# A nanobody interface with 2'-5' RNA ligase

The target was a 2'-5' RNA ligase. Its site lay mainly on two alanine-rich helical segments, with adjoining loop residues.

Target sequence: MGEDGEPAEAAGESTDAAPAHPFVAVAFVDPTGIGQRFGKRHWPLHVTLLRFDTAPAAAHAAVAGAVAASGAALPLRVRIGADADFGYRGRVRVSLVEPDAGLQVLHDRLREAVAAVGGRIHSPQHTGHGFRPHVSVQGERRVHTGQVVTLATVALVDMAPDGDTDWRVPLEAWP

Starting nanobody (VHH) sequence: QVQLQESGGGLVQPGGSLRLSCAASGTVSISDAMGWYRQAPGKERELVASILSGDVTHYAESVEGRFTISRDNVKNTLYLQMNSLKPEDTAMYYCRDIFAPSWGQGTQVTVSS

This is the structural model for those sequences.
């Protein structure tokens, strides 16, 4: 039960007393440090790979496993394509990432790993074949059509550190 | 090709126990991200239990508290200990790396009075 909102279930008693918690796996375009807290409206430039809810220990294991299973996909060099408008009433300006097989594989391994730990994937219609990687414009900072961007790591980001949904914290990055 | 062989299935009565094994053959090791799955007749295959790096485990709600996944890296073997078996646990059981593209032959578990 993750829409909507309320609770929690249901990792094993021996390893998890905590309810499901919101995370996102991203590839940062802007250098971003582990533990570097930022406000929900002040993201460094990034490509979102997968939003999901899991028990916290499961999130770390899932992302680690997915990156390892992606082979030598990282670092990825991807090309920025056309602009588009996403989100409610088109209010989120983005730059699309041109199709890239390595990026698709990375996304797919993340989906598989999160499923294998009982996680809940947000907006599943926009995953798998519906995956549309992009970089959202952040104030005046953005990427530009034709630019080649290096995605060197995957980071696990806590979407509600200490229960506070106004903040985000990268918890771990791979490699 | 990774060759994983499931074994240990059989016919048991409700309340009984079985221990399934999944052994890699040849020079291939079980991976850091393994799962047990099952498929009952007419149903889709479902995840039963998984074990990832750092021995992080997950269990389907229907088996939590009754089944235990474990691995022995010296023997290169994955296990599923199944206790308090119920008729609804009747299925073909499969092990694999959670990222693998294919499935083994499985081992049948039948729980019947």
């Amino acid at each position: 039960m993750g829409e909507d909102g309320e609770p929690a279930e249901a990792a094993g008693e021996s390893t998890d007393a905590a309810p499901a918690h919101p995370f996102v796996a991203v590839a940062f375009v802007d250098p971003t440090g582990i533990g570097q807290r930022f406000g929900k409206r002040h993201w460094p430039l990034h490509v979102t790979l997968l939003r999901f809810d899991t028990a916290p220990a499961a999130a770390h294991a899932a992302v680690a496993g997915a990156v390892a299973a992606s082979g030598a996909a990282l670092p990825l060099r991807v090309r920025i394509g056309a602009d588009a408008d996403f989100g409610y009433r088109g209010r989120v300006r983005v730059s699309l990432v041109e199709p890239d097989a390595g990026l698709q594989v990375l996304h797919d391994r993340l989906r598989e790993a999160v499923a294998a730990v009982g996680g809940r994937i947000h907006s599943p219609q926009h995953t798998g074949h519906g995956f549309r990687p992009h970089v959202s414009v952040q104030g005046e900072r953005r990427v530009h059509t034709g630019q080649v961007v290096t995605l060197a790591t995957v980071a696990l980001v806590d979407m509600a550190p200490d229960g506070d949904t106004d903040w985000r914290v990268p918890l771990e990055a791979w490699p | 090709q990774v060759q994983l062989q499931e074994s240990g299935g059989g016919l048991v009565q409700p309340g009984g126990s079985l221990r399934l094994s999944c052994a890699a053959s040849g020079t291939v090791s079980i991976s850091d991200a393994m799962g047990w799955y099952r498929q009952a007749p007419g149903k889709e295959r479902e995840l039963v239990a998984s074990i990832l790096s750092g021995d992080v485990t997950h269990y389907a709600e229907s088996v939590e508290g009754r089944f235990t996944i474990s691995r022995d890296n010296v023997k290169n073997t994955l296990y599923l200990q199944m206790n308090s078996l119920k008729p609804e646990d009747t299925a073909m059981y499969y092990c694999r790396d959670i990222f693998a593209p294919s499935w083994g032959q499985g081992t049948q578990v039948t729980v019947s009075s």

Residues were numbered sequentially along each chain, not by an antibody scheme. All structures and binding changes were computed, and none was confirmed by measurement. Each step mutated the working design, the best sequence up to that point, and was compared with it.

## CDR2 and CDR3 against the helices

In step 1, for the binder carrying Val56Trp+Phe99His, predicted association was strongly disfavored relative to the starting design. Val56 in CDR2 had rested on target Ala58 and Ala61, while Phe99 in CDR3 had bridged target Gly65, Ala66 and Ala69 on one helix and Arg109, Glu112 and Ala113 on the other. The variant could not be placed reliably. Either the bulkier tryptophan or the more polar histidine could have been responsible.

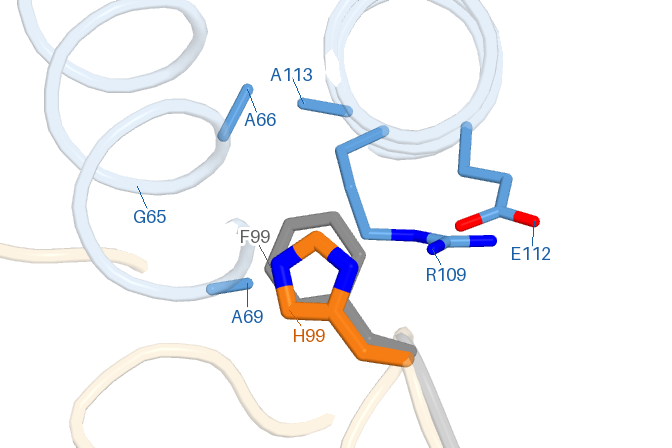
Phe99His overlaid on the earlier pose near target Gly65 and Arg109, with the old side chain gray, the new one orange and target residues blue. Dashes in these pictures mark polar contacts in a single prediction; some don't hold up in repeat predictions, and the text doesn't count them.

In step 2, for the Leu52Phe+Ile98Val variant, predicted affinity improved. Leu52 in CDR2 had touched target Ala61 and Val117; in a shifted pose, phenylalanine also reached Ala62, Ala113 and Ala116. Val98 kept the isoleucine's contact with target Ala116. Broader nonpolar packing may have helped, although the mutations were not separated here. Both entered the working design.

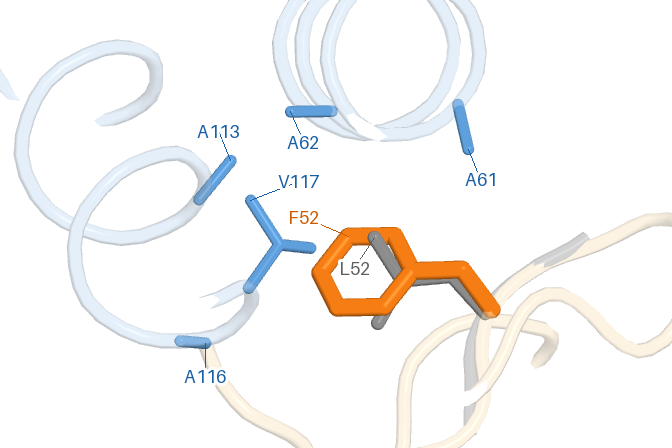
Leu52Phe beside target Ala61, Ala62, Ala113, Ala116 and Val117.

In step 3, the Val98Tyr+Phe99Gln variant showed greatly reduced predicted binding. Val98 had lain against target Ala116 and Phe99 across both helices, but no dependable pose remained. Crowding by tyrosine and the exchange of an aromatic ring for a polar amide were both plausible causes.

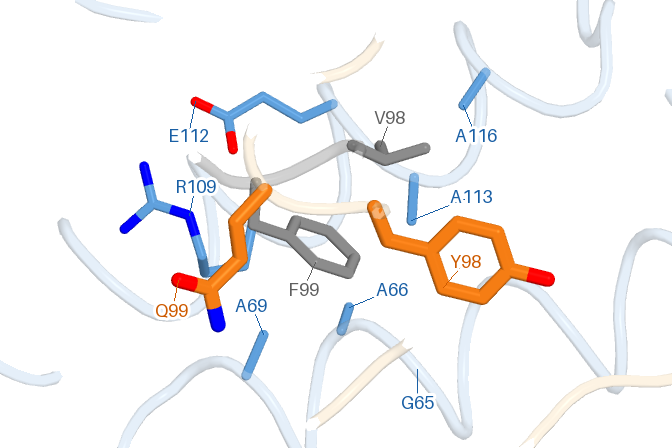
Val98Tyr+Phe99Gln near target Gly65, Arg109, Glu112 and Ala116.

In step 4, for the binder carrying Ser50Ile+Phe99Lys, modelled association was strongly disfavored. Ile50 touched target Ala116 but lacked the serine hydroxyl, and the hydrogen bond to that residue's backbone was lost. Lys99 retained packing only against target Glu112 and brought a positive charge near target Arg109, probably a repulsive pairing.

The pose also moved. Binder Phe52 met target Gly65, and binder Ser53 met target Ala68 and Ala69, while binder Leu47 and Phe52 left target Ala116 and binder His58 left target Gly118.

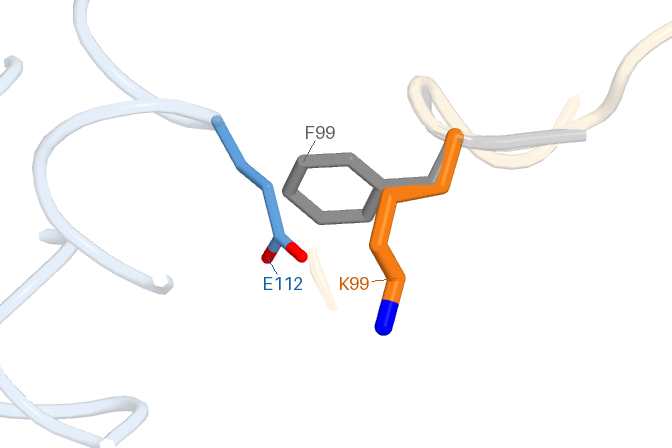
Phe99Lys beside target Glu112, with the earlier binder overlaid on the new pose.

In step 5, for the Val98Tyr variant, computed affinity declined sharply. Valine had fitted against target Ala116, whereas tyrosine gave no credible complex. This mutation was therefore harmful even with Phe99 intact, suggesting little room for a large ring so close to the helix.

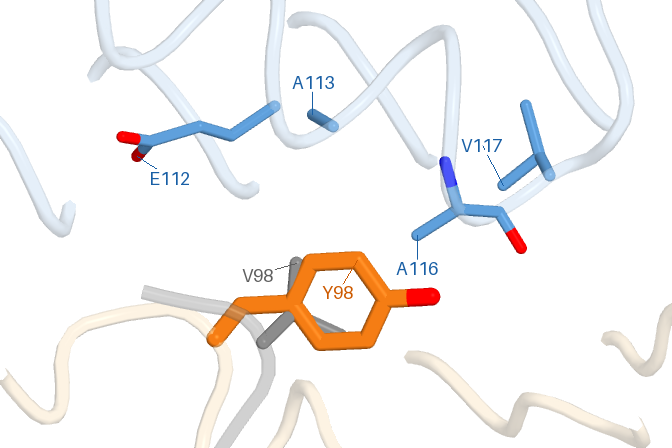
Val98Tyr overlaid on the earlier pose near target Glu112, Ala113, Ala116 and Val117.

In step 6, the Phe99Trp variant showed reduced predicted binding. Tryptophan touched the same target residues as phenylalanine and added a hydrogen bond to the backbone of target Arg109, so the contacts did not explain the decline. The loss was milder than in the other variants altered at this position, though those all carried a second mutation.

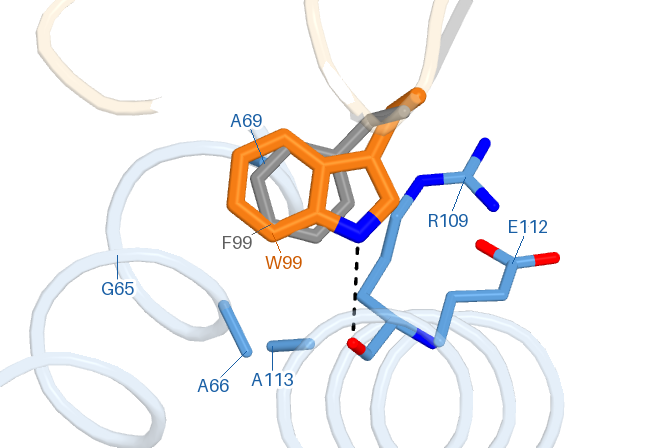
Phe99Trp among target Gly65, Ala69, Arg109 and Ala113.

In step 7, for the binder carrying Val56Ala+Phe99Leu, association was predicted to be much less favorable. Val56 had covered target Ala61 and Phe99 had spanned the helices; with both reduced in size, the binder's position became uncertain. The replacements were still nonpolar, suggesting that size or shape mattered at one or both positions.

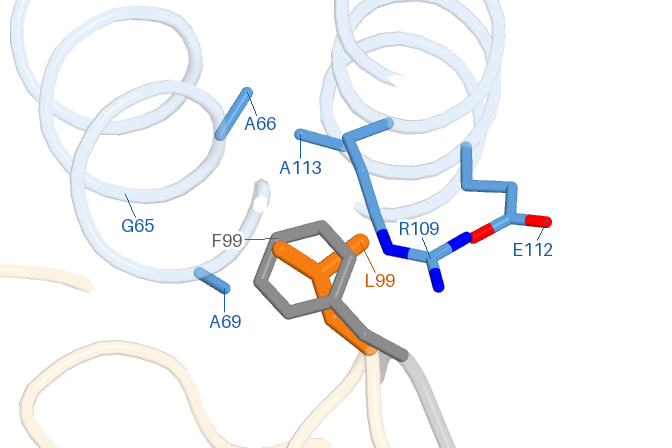
Phe99Leu near target Gly65, Ala66, Glu112 and Ala113.

In step 8, for the Val98Gly+Phe99Pro variant, predicted affinity fell steeply, and no reliable pose emerged. Glycine removed the side chain that had met target Ala116, and proline replaced the ring that had reached both helices. Either could also have reshaped the CDR3 backbone. The working design remained that of step 2.

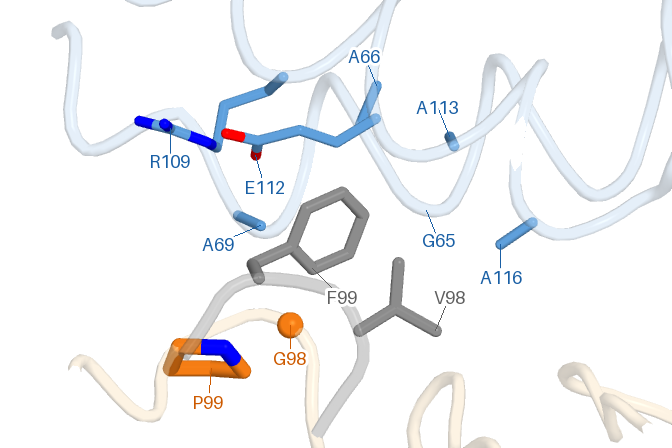
Val98Gly+Phe99Pro overlaid on the earlier pose near target Gly65, Arg109 and Ala116.

## CDR1 and CDR2 near target Ala61 and Gly65

In step 9, the Asp32Asn variant showed improved predicted binding. Asp32 in CDR1 had made no persistent contact, whereas asparagine formed a hydrogen bond to the backbone of target Gly65. Its amide can donate a hydrogen bond to a backbone carbonyl, which a charged aspartate cannot, and this probably contributed to the gain. Asn32 was carried forward.

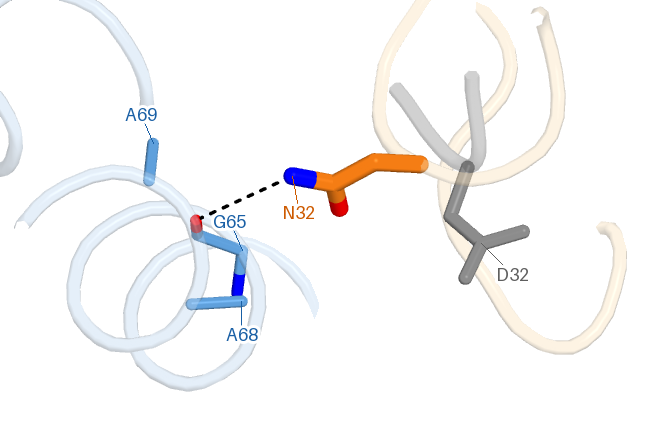
Asp32Asn beside target Gly65, Ala68 and Ala69.

In step 10, for the binder carrying Ser53Pro, computed association was on par with the working design. Ser53 in CDR2 had no lasting contact, and proline only grazed target Ala61, apparently adding too little packing to matter. Serine was retained.

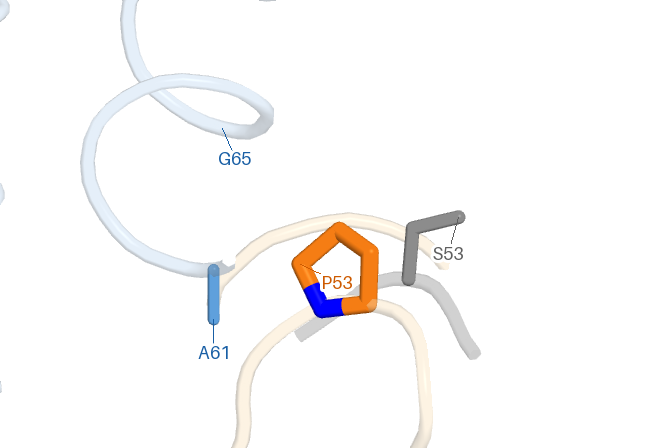
Ser53Pro near target Ala61 and Gly65.

## Side chains around target Ala113, Ala116 and Val117

In step 11, for the Phe52Met+Val56Ser variant, predicted affinity declined greatly. Phe52 had covered an alanine and valine patch across both target helices, sharing target Ala61 with Val56. The variant had no trustworthy pose. A flexible methionine and a small polar serine may have covered this nonpolar surface poorly, but their effects could not be separated.

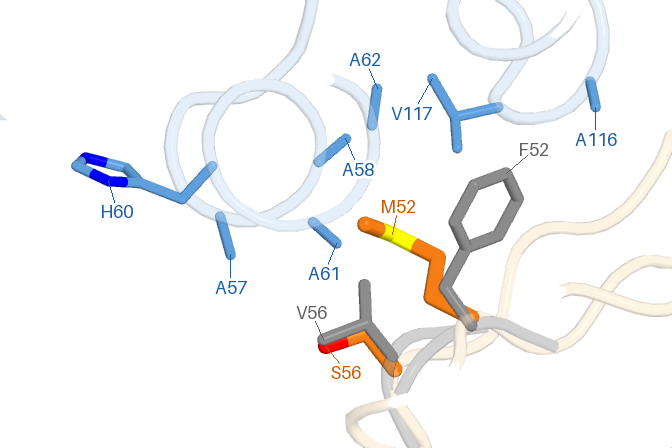
Phe52Met+Val56Ser overlaid on the earlier pose near target Ala58, Ala61 and Val117.

In step 12, the Ser53Pro+Val98Ile variant showed essentially unchanged predicted binding and was not adopted. Proline, like serine, made no stable contact, and isoleucine met target Ala116 as valine had. Together with step 10, this suggested that either branched aliphatic residue suited position 98 in this background.

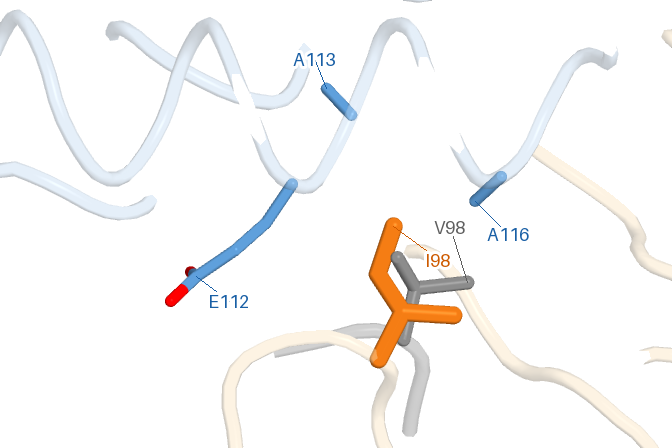
Val98Ile beside target Glu112, Ala113 and Ala116.

In step 13, for the binder carrying Phe52Leu, predicted association was strongly disfavored. The ring had contacted target Ala61, Ala62, Ala113, Ala116 and Val117, and without it the binder could not be positioned with confidence. Lost packing was a likely factor. Leucine had nevertheless supported a pose in the starting design, so its effect appeared to depend on the rest of the binder.

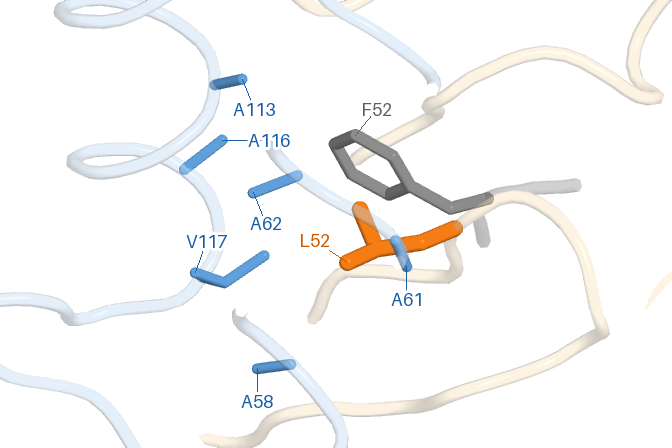
Phe52Leu near target Ala61, Ala62, Ala116 and Val117.

In step 14, for the Phe52Ile+Val98Trp variant, modelled affinity dropped sharply, with no well-defined complex. Isoleucine replaced the CDR2 ring that had joined the helices, while tryptophan added bulk where valine had met target Ala116. The result resembled those of steps 5 and 13, and either mutation might have sufficed.

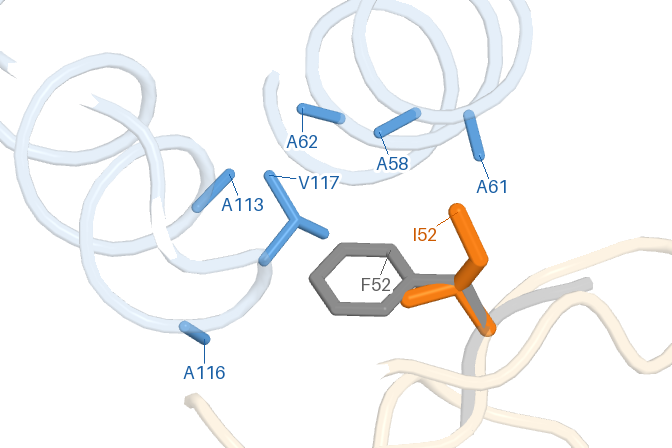
Phe52Ile overlaid on the earlier pose near target Ala61, Ala62 and Val117.

In step 15, the Phe52Trp+Phe99His variant showed much weaker predicted binding. Both phenylalanines had bridged the helices, each touching target Ala113, and their replacements yielded no reliable arrangement. Keeping aromatic rings at both positions was not enough, perhaps because tryptophan was too large or histidine too polar.

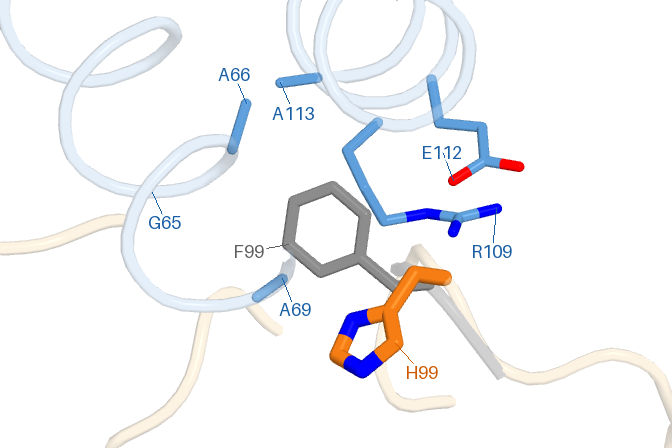
Phe99His overlaid on the earlier pose near target Ala66, Ala69 and Ala113.

## CDR2 along the helices and adjoining loops

In step 16, for the binder carrying Phe52Leu+Tyr59Trp, computed association was far less favorable. Tyr59 in CDR2 had only brushed target Thr15, whereas Phe52 had packed broadly around target Ala61 and Val117. The variant's placement was unresolved. Because Phe52Leu alone had fared similarly, little could be inferred about Trp59.

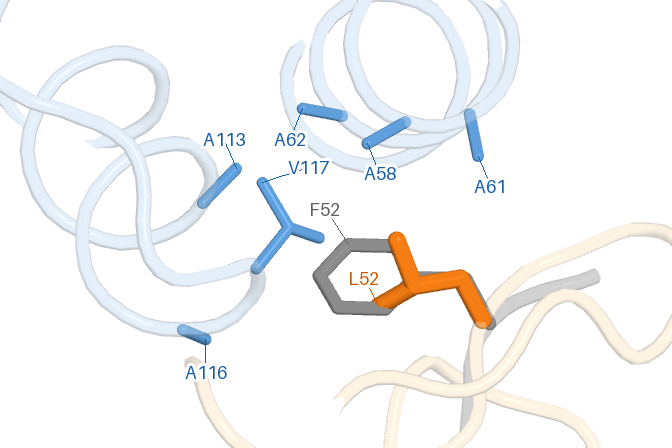
Phe52Leu overlaid on the earlier pose near target Ala61, Ala113 and Val117.

In step 17, for the His58Leu+Phe99Val variant, predicted affinity declined steeply. His58 in CDR2 had lain against target Thr15, Val117 and Gly118, hydrogen bonding to Thr15 and the Val117 backbone. A leucine side chain cannot form those bonds, and valine was probably too short to span the helices as Phe99 had. No dependable pose was obtained, and either loss could have contributed.

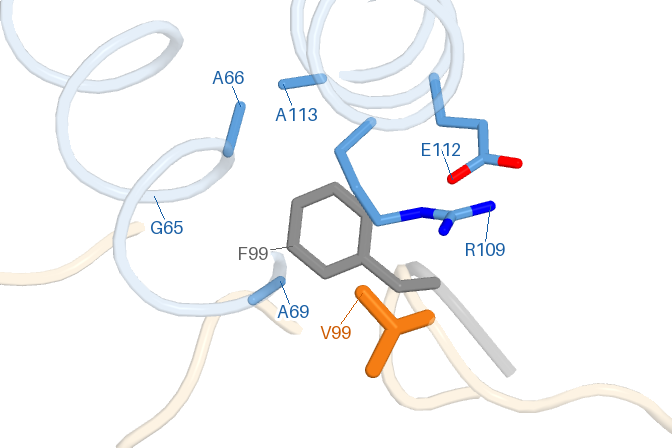
Phe99Val overlaid on the earlier pose near target Gly65, Arg109 and Glu112.

In step 18, the Phe52Leu+Ser53Pro variant showed improved predicted binding and became the working design. In a shifted pose, Leu52 kept contact with target Ala61, Ala62 and Val117 but gave up Ala113 and Ala116. Pro53 settled against target Ala64 and Gly65, where serine had made no steady contact, and binder Asn32 gained packing against Gly65.

Separately, Phe52Leu had been strongly unfavorable and Ser53Pro neutral, so the gain belonged to the pair. The smaller leucine may have allowed a pose in which the rigid proline could lie against the helix.

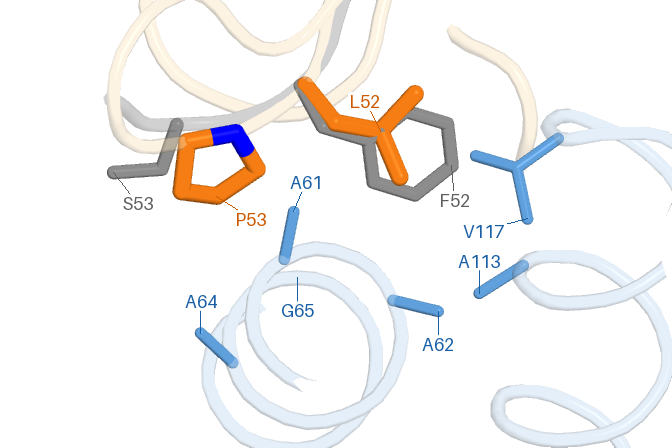
Phe52Leu+Ser53Pro near target Ala61, Ala64, Gly65 and Val117, with the earlier binder overlaid on the new pose.

## The interface as a whole

The best design differed from the start by Asp32Asn+Ser53Pro+Ile98Val. Its predicted binding was far better than the starting nanobody's, and its interface was modelled with confidence.

Final sequence: QVQLQESGGGLVQPGGSLRLSCAASGTVSISNAMGWYRQAPGKERELVASILPGDVTHYAESVEGRFTISRDNVKNTLYLQMNSLKPEDTAMYYCRDVFAPSWGQGTQVTVSS

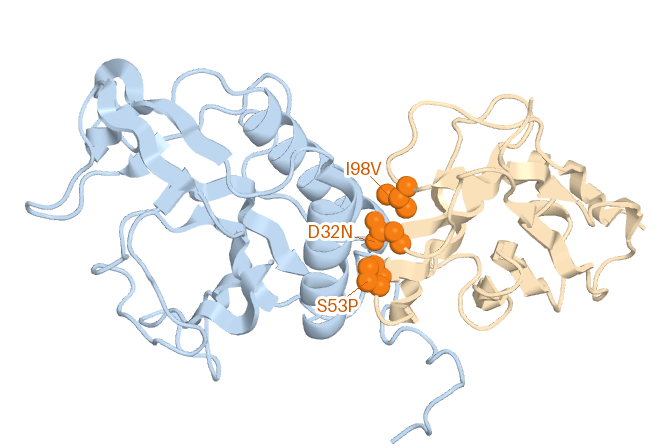
The final complex, with the target pale blue, the binder pale orange and side chains differing from the start as orange spheres.

The predictions favored closely fitted nonpolar side chains on this alanine-rich surface. Binder position 99 was best served by phenylalanine bridging the helices, and position 98 by valine or isoleucine against target Ala116. In CDR2, leucine at 52 was preferred when paired with Pro53, and phenylalanine when paired with Ser53. Binder Val56 and framework Leu47 completed the packing, against target Ala61 and Ala116 respectively.

The favored polar residues engaged the target backbone: binder Asn32 at Gly65, Ser50 at Ala116 and His58 at Val117, although only Asn32 was tested in isolation. The predictions argued against large aromatic residues at binder position 98, against replacing Phe99 and, more tentatively, against positive charge near target Arg109. They also favored choosing binder positions 52 and 53 together.